The target was a helix-turn-helix transcriptional regulator from Zoogloea.

Target sequence: MWEDRIVCRLRNSSYRRRNGLDAAAAFGKVLRRLRRQRGLTQEQLGLESDLRRTYVSVLELGRQQPSLTTILKLAAALGEPPGALVDLAADELRRGHHKPRQS

Starting nanobody, numbered sequentially along the chain: EVQLAESGGGLVEPGGSLRLSCAASGRIGSSSRLGWGRQAPGKQRELVATIRSDGTTRYVDSVKGRFTISRDNAKNTVYLQMNSLKPEDTAVYYCNAKDLSLASPGYTSWGQGTQVTVSS

In silico complex, binder last:
């Protein structure tokens, strides 16, 4: 049971979301790899998925986690089932678990 | 499913204008995005302009300000007005339809293409 209230709220996202940052980074790596395999620029993937190019860039850099809706849009744009994107991100997390994180 | 037929391509001098038309047949849902892509010799096909059913348009930077996409829902037709054409715009232009519904498999259709050649 969590104690507090105080406890701060979880607005300290960088520290308390360490696993979330790892997942965002893993998803970003998968996204960049799949995009490049299809010969798409970030601008083209943004047009294909109805997302802004800058948002695609943010996702690939691992700076934000995608929503479920965003995952579905990206999977459709890349011709992948949505479960495959999630599975690949999970695989990436397992490999990156042994490596120092880049700051 | 939707089927797409492009027309309006041709040979034009630099600085000239062309208007491409795309007749769509079959079901076009309210969640569909229409668009135009192009494929220059030796390059991959790329989207250049899109328009959603609510009228929202997007363009790649290389054509922004020169190309205008529009749609006529009553005629089931999408247009691409191309002004200030440059030799770099030479390509086969394809009409594109994409189902944006998240309940669908994200179906995408392309037409057969119409050639646009910009040369002096």
């Amino acid at each position: 049971m969590w104690e507090d209230r105080i406890v701060c709220r979880l607005r300290n996202s960088s520290y308390r979301r360490r696993n979330g940052l790892d997942a965002a980074a893993a998803f970003g790596k998968v996204l960049r790899r799949l995009r490049r395999q299809r010969g798409l620029t970030q601008e083209q993937l943004g047009l294909e998925s109805d997302l802004r190019r800058t948002y695609v860039s943010v996702l690939e850099l691992g700076r934000q986690q995608p929503s479920l809706t965003t995952i579905l849009k990206l999977a459709a744009a890349l011709g992948e089932p949505p479960g495959a994107l999630v599975d690949l991100a999970a695989d990436e997390l397992r490999r990156g678990h042994h490596k120092p994180r880049q700051s | 499913e939707v089927q797409l037929a492009e027309s309006g391509g041709g040979l034009v001098e630099p600085g000239g204008s062309l208007r491409l038309s795309c007749a769509a047949s079959g079901r076009i849902g309210s969640s569909s995005r229409l668009g135009w892509g192009r494929q220059a010799p030796g390059k991959q096909r790329e989207l250049v302009a899109t328009i959603r059913s609510d009228g929202t348009t997007r363009y790649v930077d290389s054509v922004k300000g020169r190309f205008t996409i529009s749609r006529d829902n009553a005629k089931n037709t999408v247009y691409l007005q191309m002004n200030s054409l440059k030799p770099e715009d030479t390509a086969v232009y394809y009409c594109n339809a994409k189902d944006l519904s998240l309940a669908s498999p994200g179906y995408t259709s392309w037409g057969q293409g119409t050639q646009v050649t910009v040369s002096s």

All structures and binding effects described here were computed, and none has been tested by experiment.

The first design combined R33G in CDR1 with R58G in CDR2, and predicted binding was reduced. Binder R33 had hydrogen-bonded to the backbone of target L47 and E48. R58 had bonded to the backbone of target G46 and L51, rested against L47 and formed a salt bridge with D50. Glycine has no side chain for such work, and no reliable pose emerged. The starting nanobody remained the incumbent.

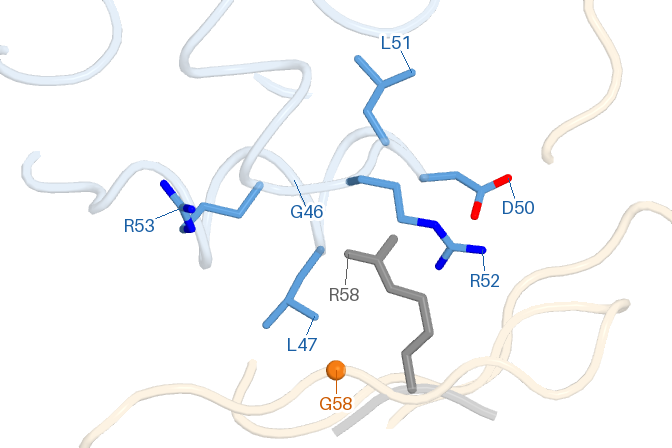
R58G is shown near target G46, L47, D50 and L51, with the old side chain gray, the new one orange and target residues blue. Only one of the repeated predictions is pictured each time, with dashes for its possible hydrogen bonds; the description keeps to bonds found in a majority of the models.

Pairing R33L with K98M in CDR3 was computed to be strongly unfavorable. Leucine cannot donate arginine's side-chain hydrogen bonds, while methionine removed a positive charge that had grazed target E48, A76 and A77. Either loss may have mattered, but the binder could not be placed with confidence.

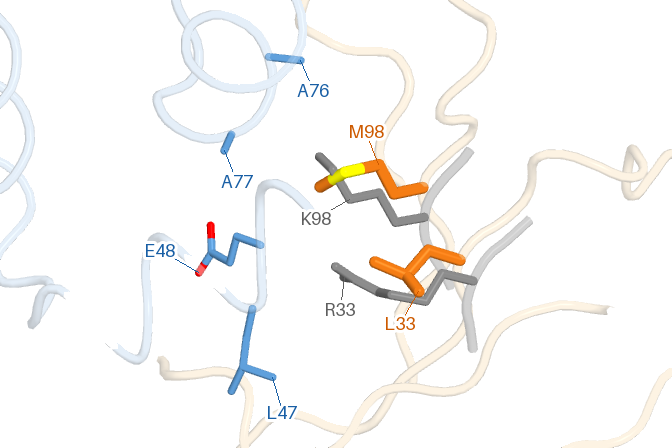
R33L and K98M are shown with target L47, E48, A76 and A77.

With G29S in CDR1 and R52K in CDR2, predicted binding was improved. Binder K52 preserved the arginine's packing and salt bridge with target D50, and position 29 made no lasting contact in either form. Binder R33 even lost its bond to target E48, so the contacts did not explain the gain. This design became the incumbent.

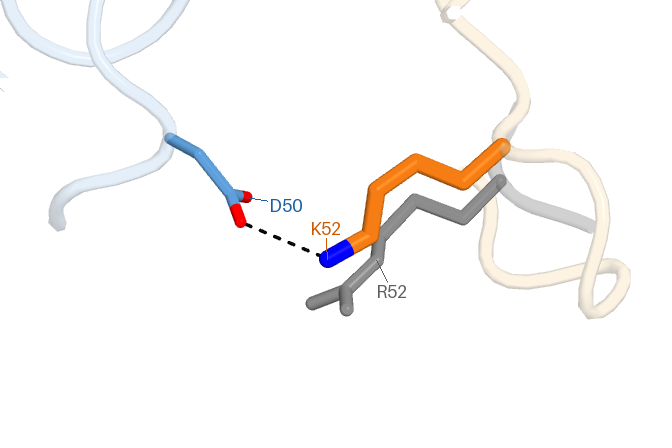
R52K is shown beside target D50.

R58V together with L100Y in CDR3 sharply reduced predicted binding. Valine lacks the charge and hydrogen-bond donors that binder R58 had offered the target's G46 to L51 stretch, and tyrosine added bulk where leucine had only brushed target E48. No dependable pose was found to distinguish these effects.

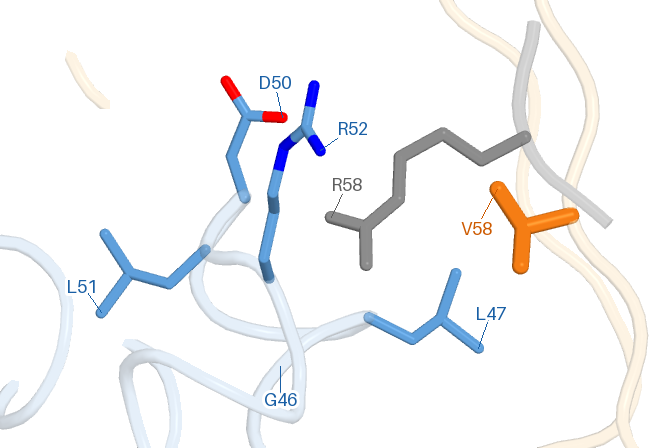
R58V is shown with target G46, L47, D50 and L51.

The next design, R33F with L102S in CDR3, was computed to be highly unfavorable. Phenylalanine merely skimmed target L47 and E48, without the hydrogen bond to L47. Serine gave up the leucine's packing against target L72 and K73, a helical surface that probably suits a larger nonpolar group. In the framework, binder E46 replaced binder L47 as the hydrogen-bond partner of target Q44, while binder P105 reached target P81. These new contacts evidently did not compensate.

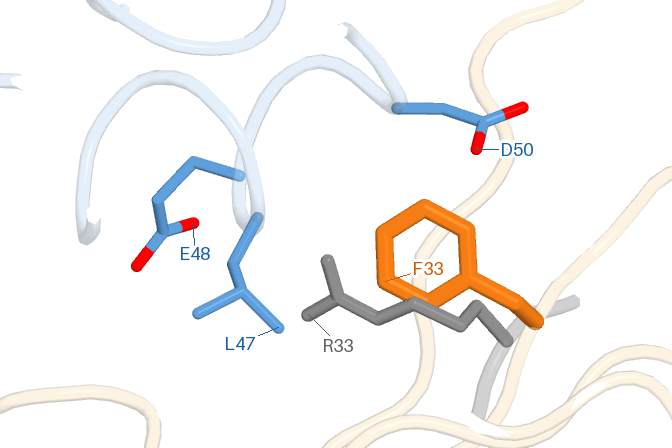
R33F is shown near target L47, E48 and D50.

Predicted binding was reduced by K52T and R58Q, which neutralized both CDR2 positions. Threonine hardly reached target D50. Glutamine still bonded to the backbone of target L51 but lost the contacts with G46, L47 and D50. Leaving the aspartate without its positive partners was a plausible cost.

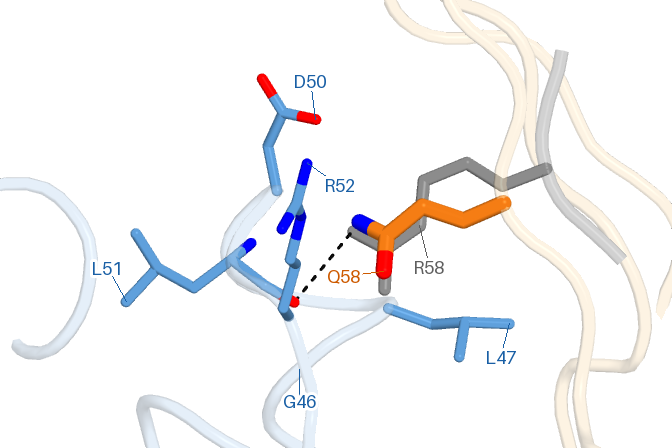
R58Q is shown alongside target G46, L47, D50 and L51.

S32I and R33K, neighbors in CDR1, left predicted binding essentially unchanged. Position 32 had no stable target contact before or after, and lysine retained the hydrogen bond to the backbone of target L47. A long, positively charged donor therefore seemed sufficient here. The incumbent was kept.

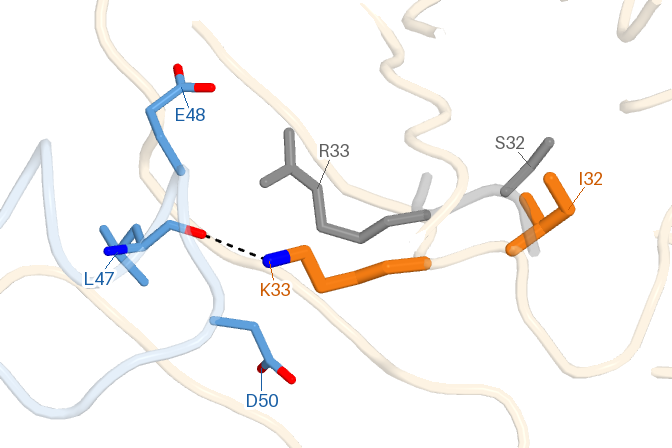
R33K and S32I are shown with target L47, E48 and D50.

Combining Y59E in CDR2 with G106R in CDR3 was computed to be favorable. Neither tyrosine nor glutamate at 59 engaged the target steadily, but binder R106 lay against target A76, where glycine had made no lasting contact. The added packing may have helped, although the substitutions were not tested separately. Both were carried into the new incumbent.

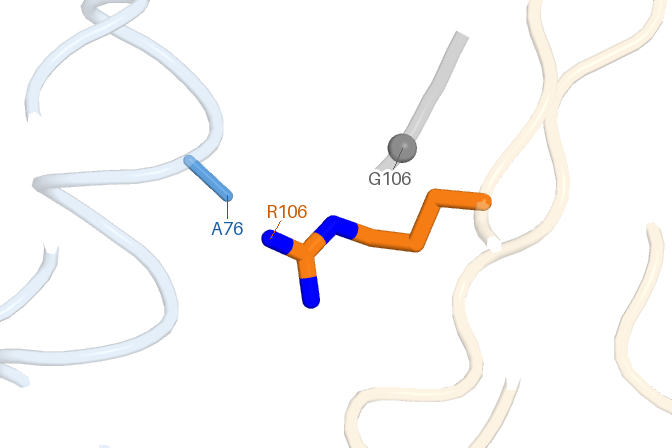
G106R is shown next to target A76.

R58K with E59S reduced predicted binding. In the incumbent, binder R58 packed against target L47 and bonded to the backbone of L51. Lysine kept the packing and made a salt bridge with target D50 but lost the backbone bond, while S59 only grazed target E43 and L47. Positive charge alone thus appeared insufficient at 58, where arginine's broad guanidinium group may fit better.

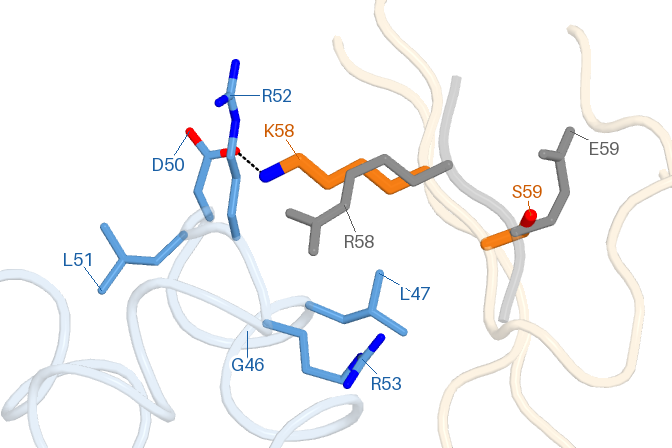
R58K and E59S are shown with target G46, L47, D50 and L51.

When R33H was paired with R106Y, predicted binding was greatly reduced. Tyrosine maintained the packing against target A76, but histidine settled against target D50 without bonding to L47. Binder Q44 and K98 also lost hydrogen bonds to the backbone of target R38 and E48, respectively, although binder R58 gained a salt bridge with D50. The lost backbone bonds offered a plausible explanation, though either substitution could have contributed.

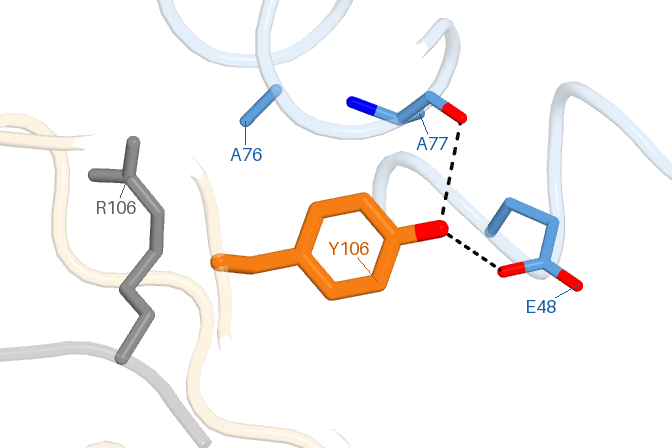
R106Y is shown near target E48, A76 and A77.

A design carrying R33K and L100I was computed to be unfavorable. Lysine again preserved the bond to target L47, whereas isoleucine lost the packing that binder L100 now made against target D50. Since R33K had been tolerated in an earlier background, suspicion fell on L100I, whose branch near the backbone changes the side chain's reach.

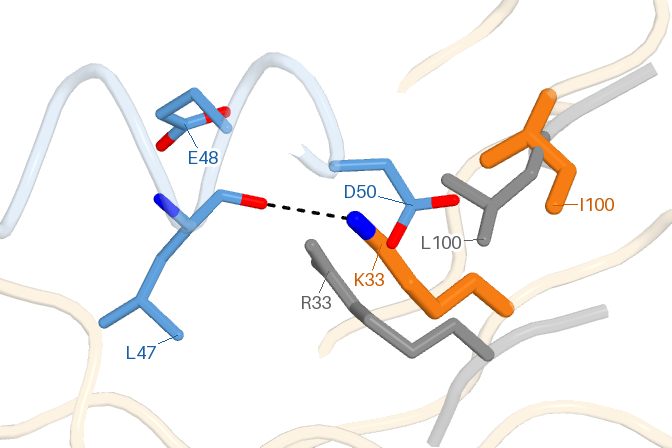
R33K and L100I are shown with target L47, E48 and D50.

L100I accompanied by R58E reduced predicted binding severely. Isoleucine again failed to hold target D50. Glutamate still packed against target L47 but could not donate a hydrogen bond to the backbone of L51, and it brought negative charge near D50. The larger loss than in the preceding design suggested that R58E added a penalty of its own.

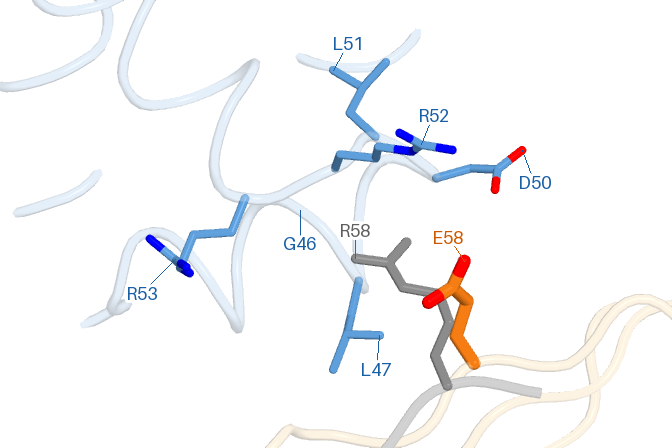
R58E is shown with target G46, L47, D50 and L51.

T50R in CDR2 plus L102E was computed to be very unfavorable. A bulky arginine replaced a threonine in slight contact with target L47, and a carboxylate replaced the leucine lying against target L72 and K73. Crowding or lost nonpolar packing could have been responsible, but no trustworthy pose was obtained.

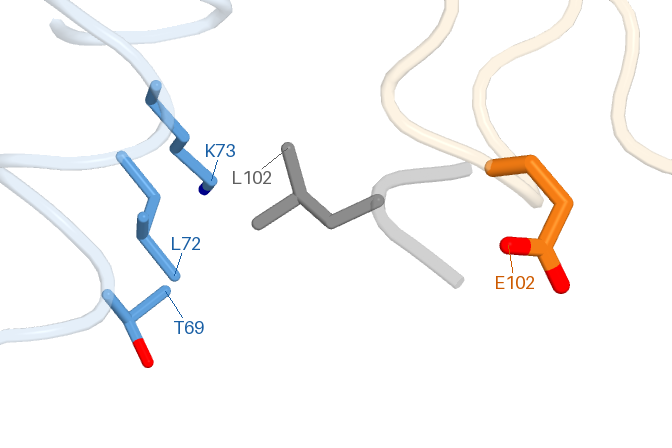
L102E is overlaid on the earlier design's pose, near target T69, L72 and K73.

S32I returned alongside P105L in CDR3, and predicted binding was improved. I32 again made no persistent contact, but binder L105 packed against target L72, K73 and A76, which proline had not steadily engaged. Binder L102 shifted from target L72 to T69, and binder D61 gained packing against target E43, while binder K98 lost its hydrogen bond and salt bridge with target E48. Better coverage of the helix was the likely benefit, given that S32I had been part of a neutral design. Both substitutions entered the incumbent.

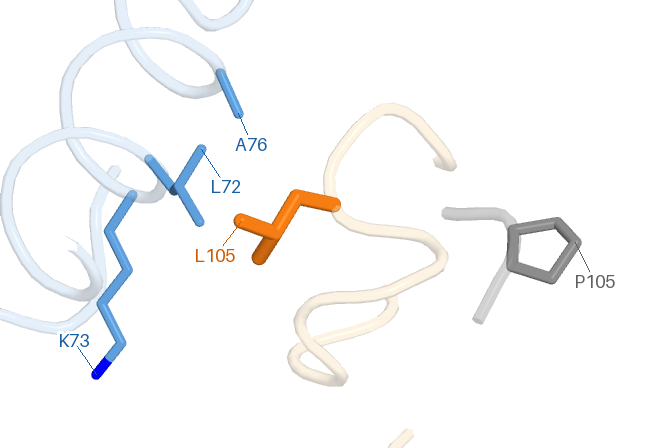
P105L is shown against target L72, K73 and A76, with the old binder overlaid on the new pose.

R58F combined with L100H was computed to be strongly unfavorable. Phenylalanine could not supply arginine's hydrogen bond to the backbone of target L51, and histidine put a polar ring where leucine had rested against target D50. Either change may have disrupted the fit to this loop, but the pose was too uncertain to tell.

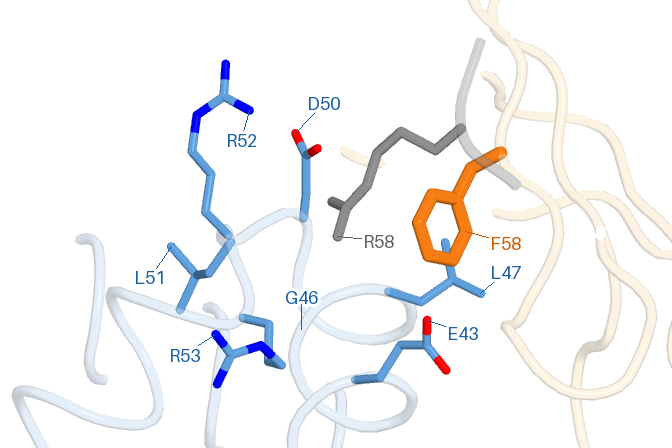
R58F is shown with target E43, G46, L47, D50 and L51.

With K98H and L105I, predicted binding was much reduced. Histidine, like lysine, only brushed target E48, but isoleucine lost the packing against target L72, K73 and A76. Binder L102 regained target L72, and binder Q44 lost its bond to the backbone of target G39. Side-chain shape probably mattered at 105, since leucine and isoleucine are similarly hydrophobic, though K98H may have contributed.

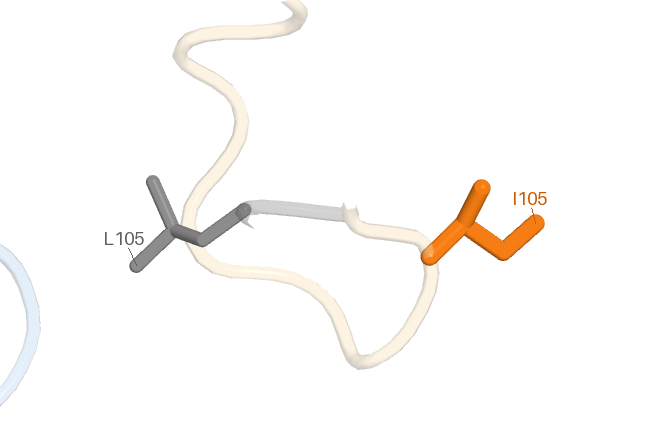
L105I is shown with the old binder overlaid on the new pose, and no target residue is close enough to be drawn.

The best design overall carried G29S, S32I, R52K, Y59E, P105L and G106R. Its predicted binding was greatly improved over the start, and its interface was modeled with moderate confidence.

Final sequence: EVQLAESGGGLVEPGGSLRLSCAASGRISSSIRLGWGRQAPGKQRELVATIKSDGTTREVDSVKGRFTISRDNAKNTVYLQMNSLKPEDTAVYYCNAKDLSLASLRYTSWGQGTQVTVSS

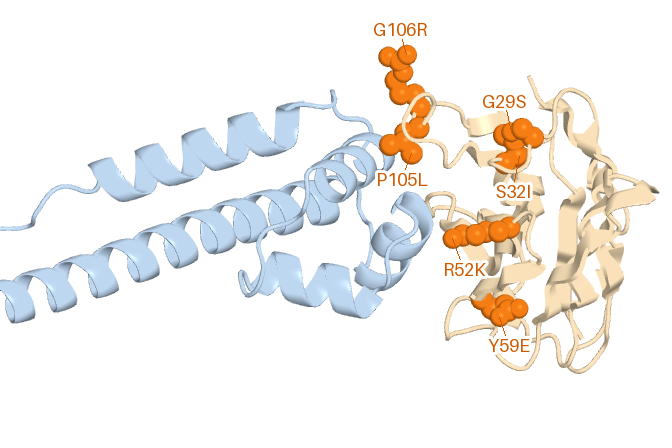
The whole final complex is shown with the target pale blue, the binder pale orange and the side chains that differ from the start as orange spheres.

For this target, the predictions favored long, positively charged hydrogen-bond donors facing its L47 to L51 stretch. These were arginine or lysine at binder 33 for the backbone of target L47, lysine or arginine at 52 for target D50, and arginine at 58 for packing on target L47 and bonding to the backbone of L51. They also favored leucines in CDR3, with binder L100 against target D50, and L102 and L105 covering the target helix at T69, L72, K73 and A76. The framework completed the interface: binder Q44 bonded to the backbone of target R38 and G39, binder L47 lay against target L47 and E48, and binder V60 and D61 met target E43. The retained residues at 29, 32, 59 and 106 had no steady contact in the final model, so their roles remained uncertain.

Although substitutions always came in pairs, the predictions argued against replacing binder R58, especially with an acidic or nonpolar residue, and against short, nonpolar or aromatic side chains at 33. They likewise disfavored polar residues at 102 and replacements for the leucines at 100 and 105, even by isoleucine.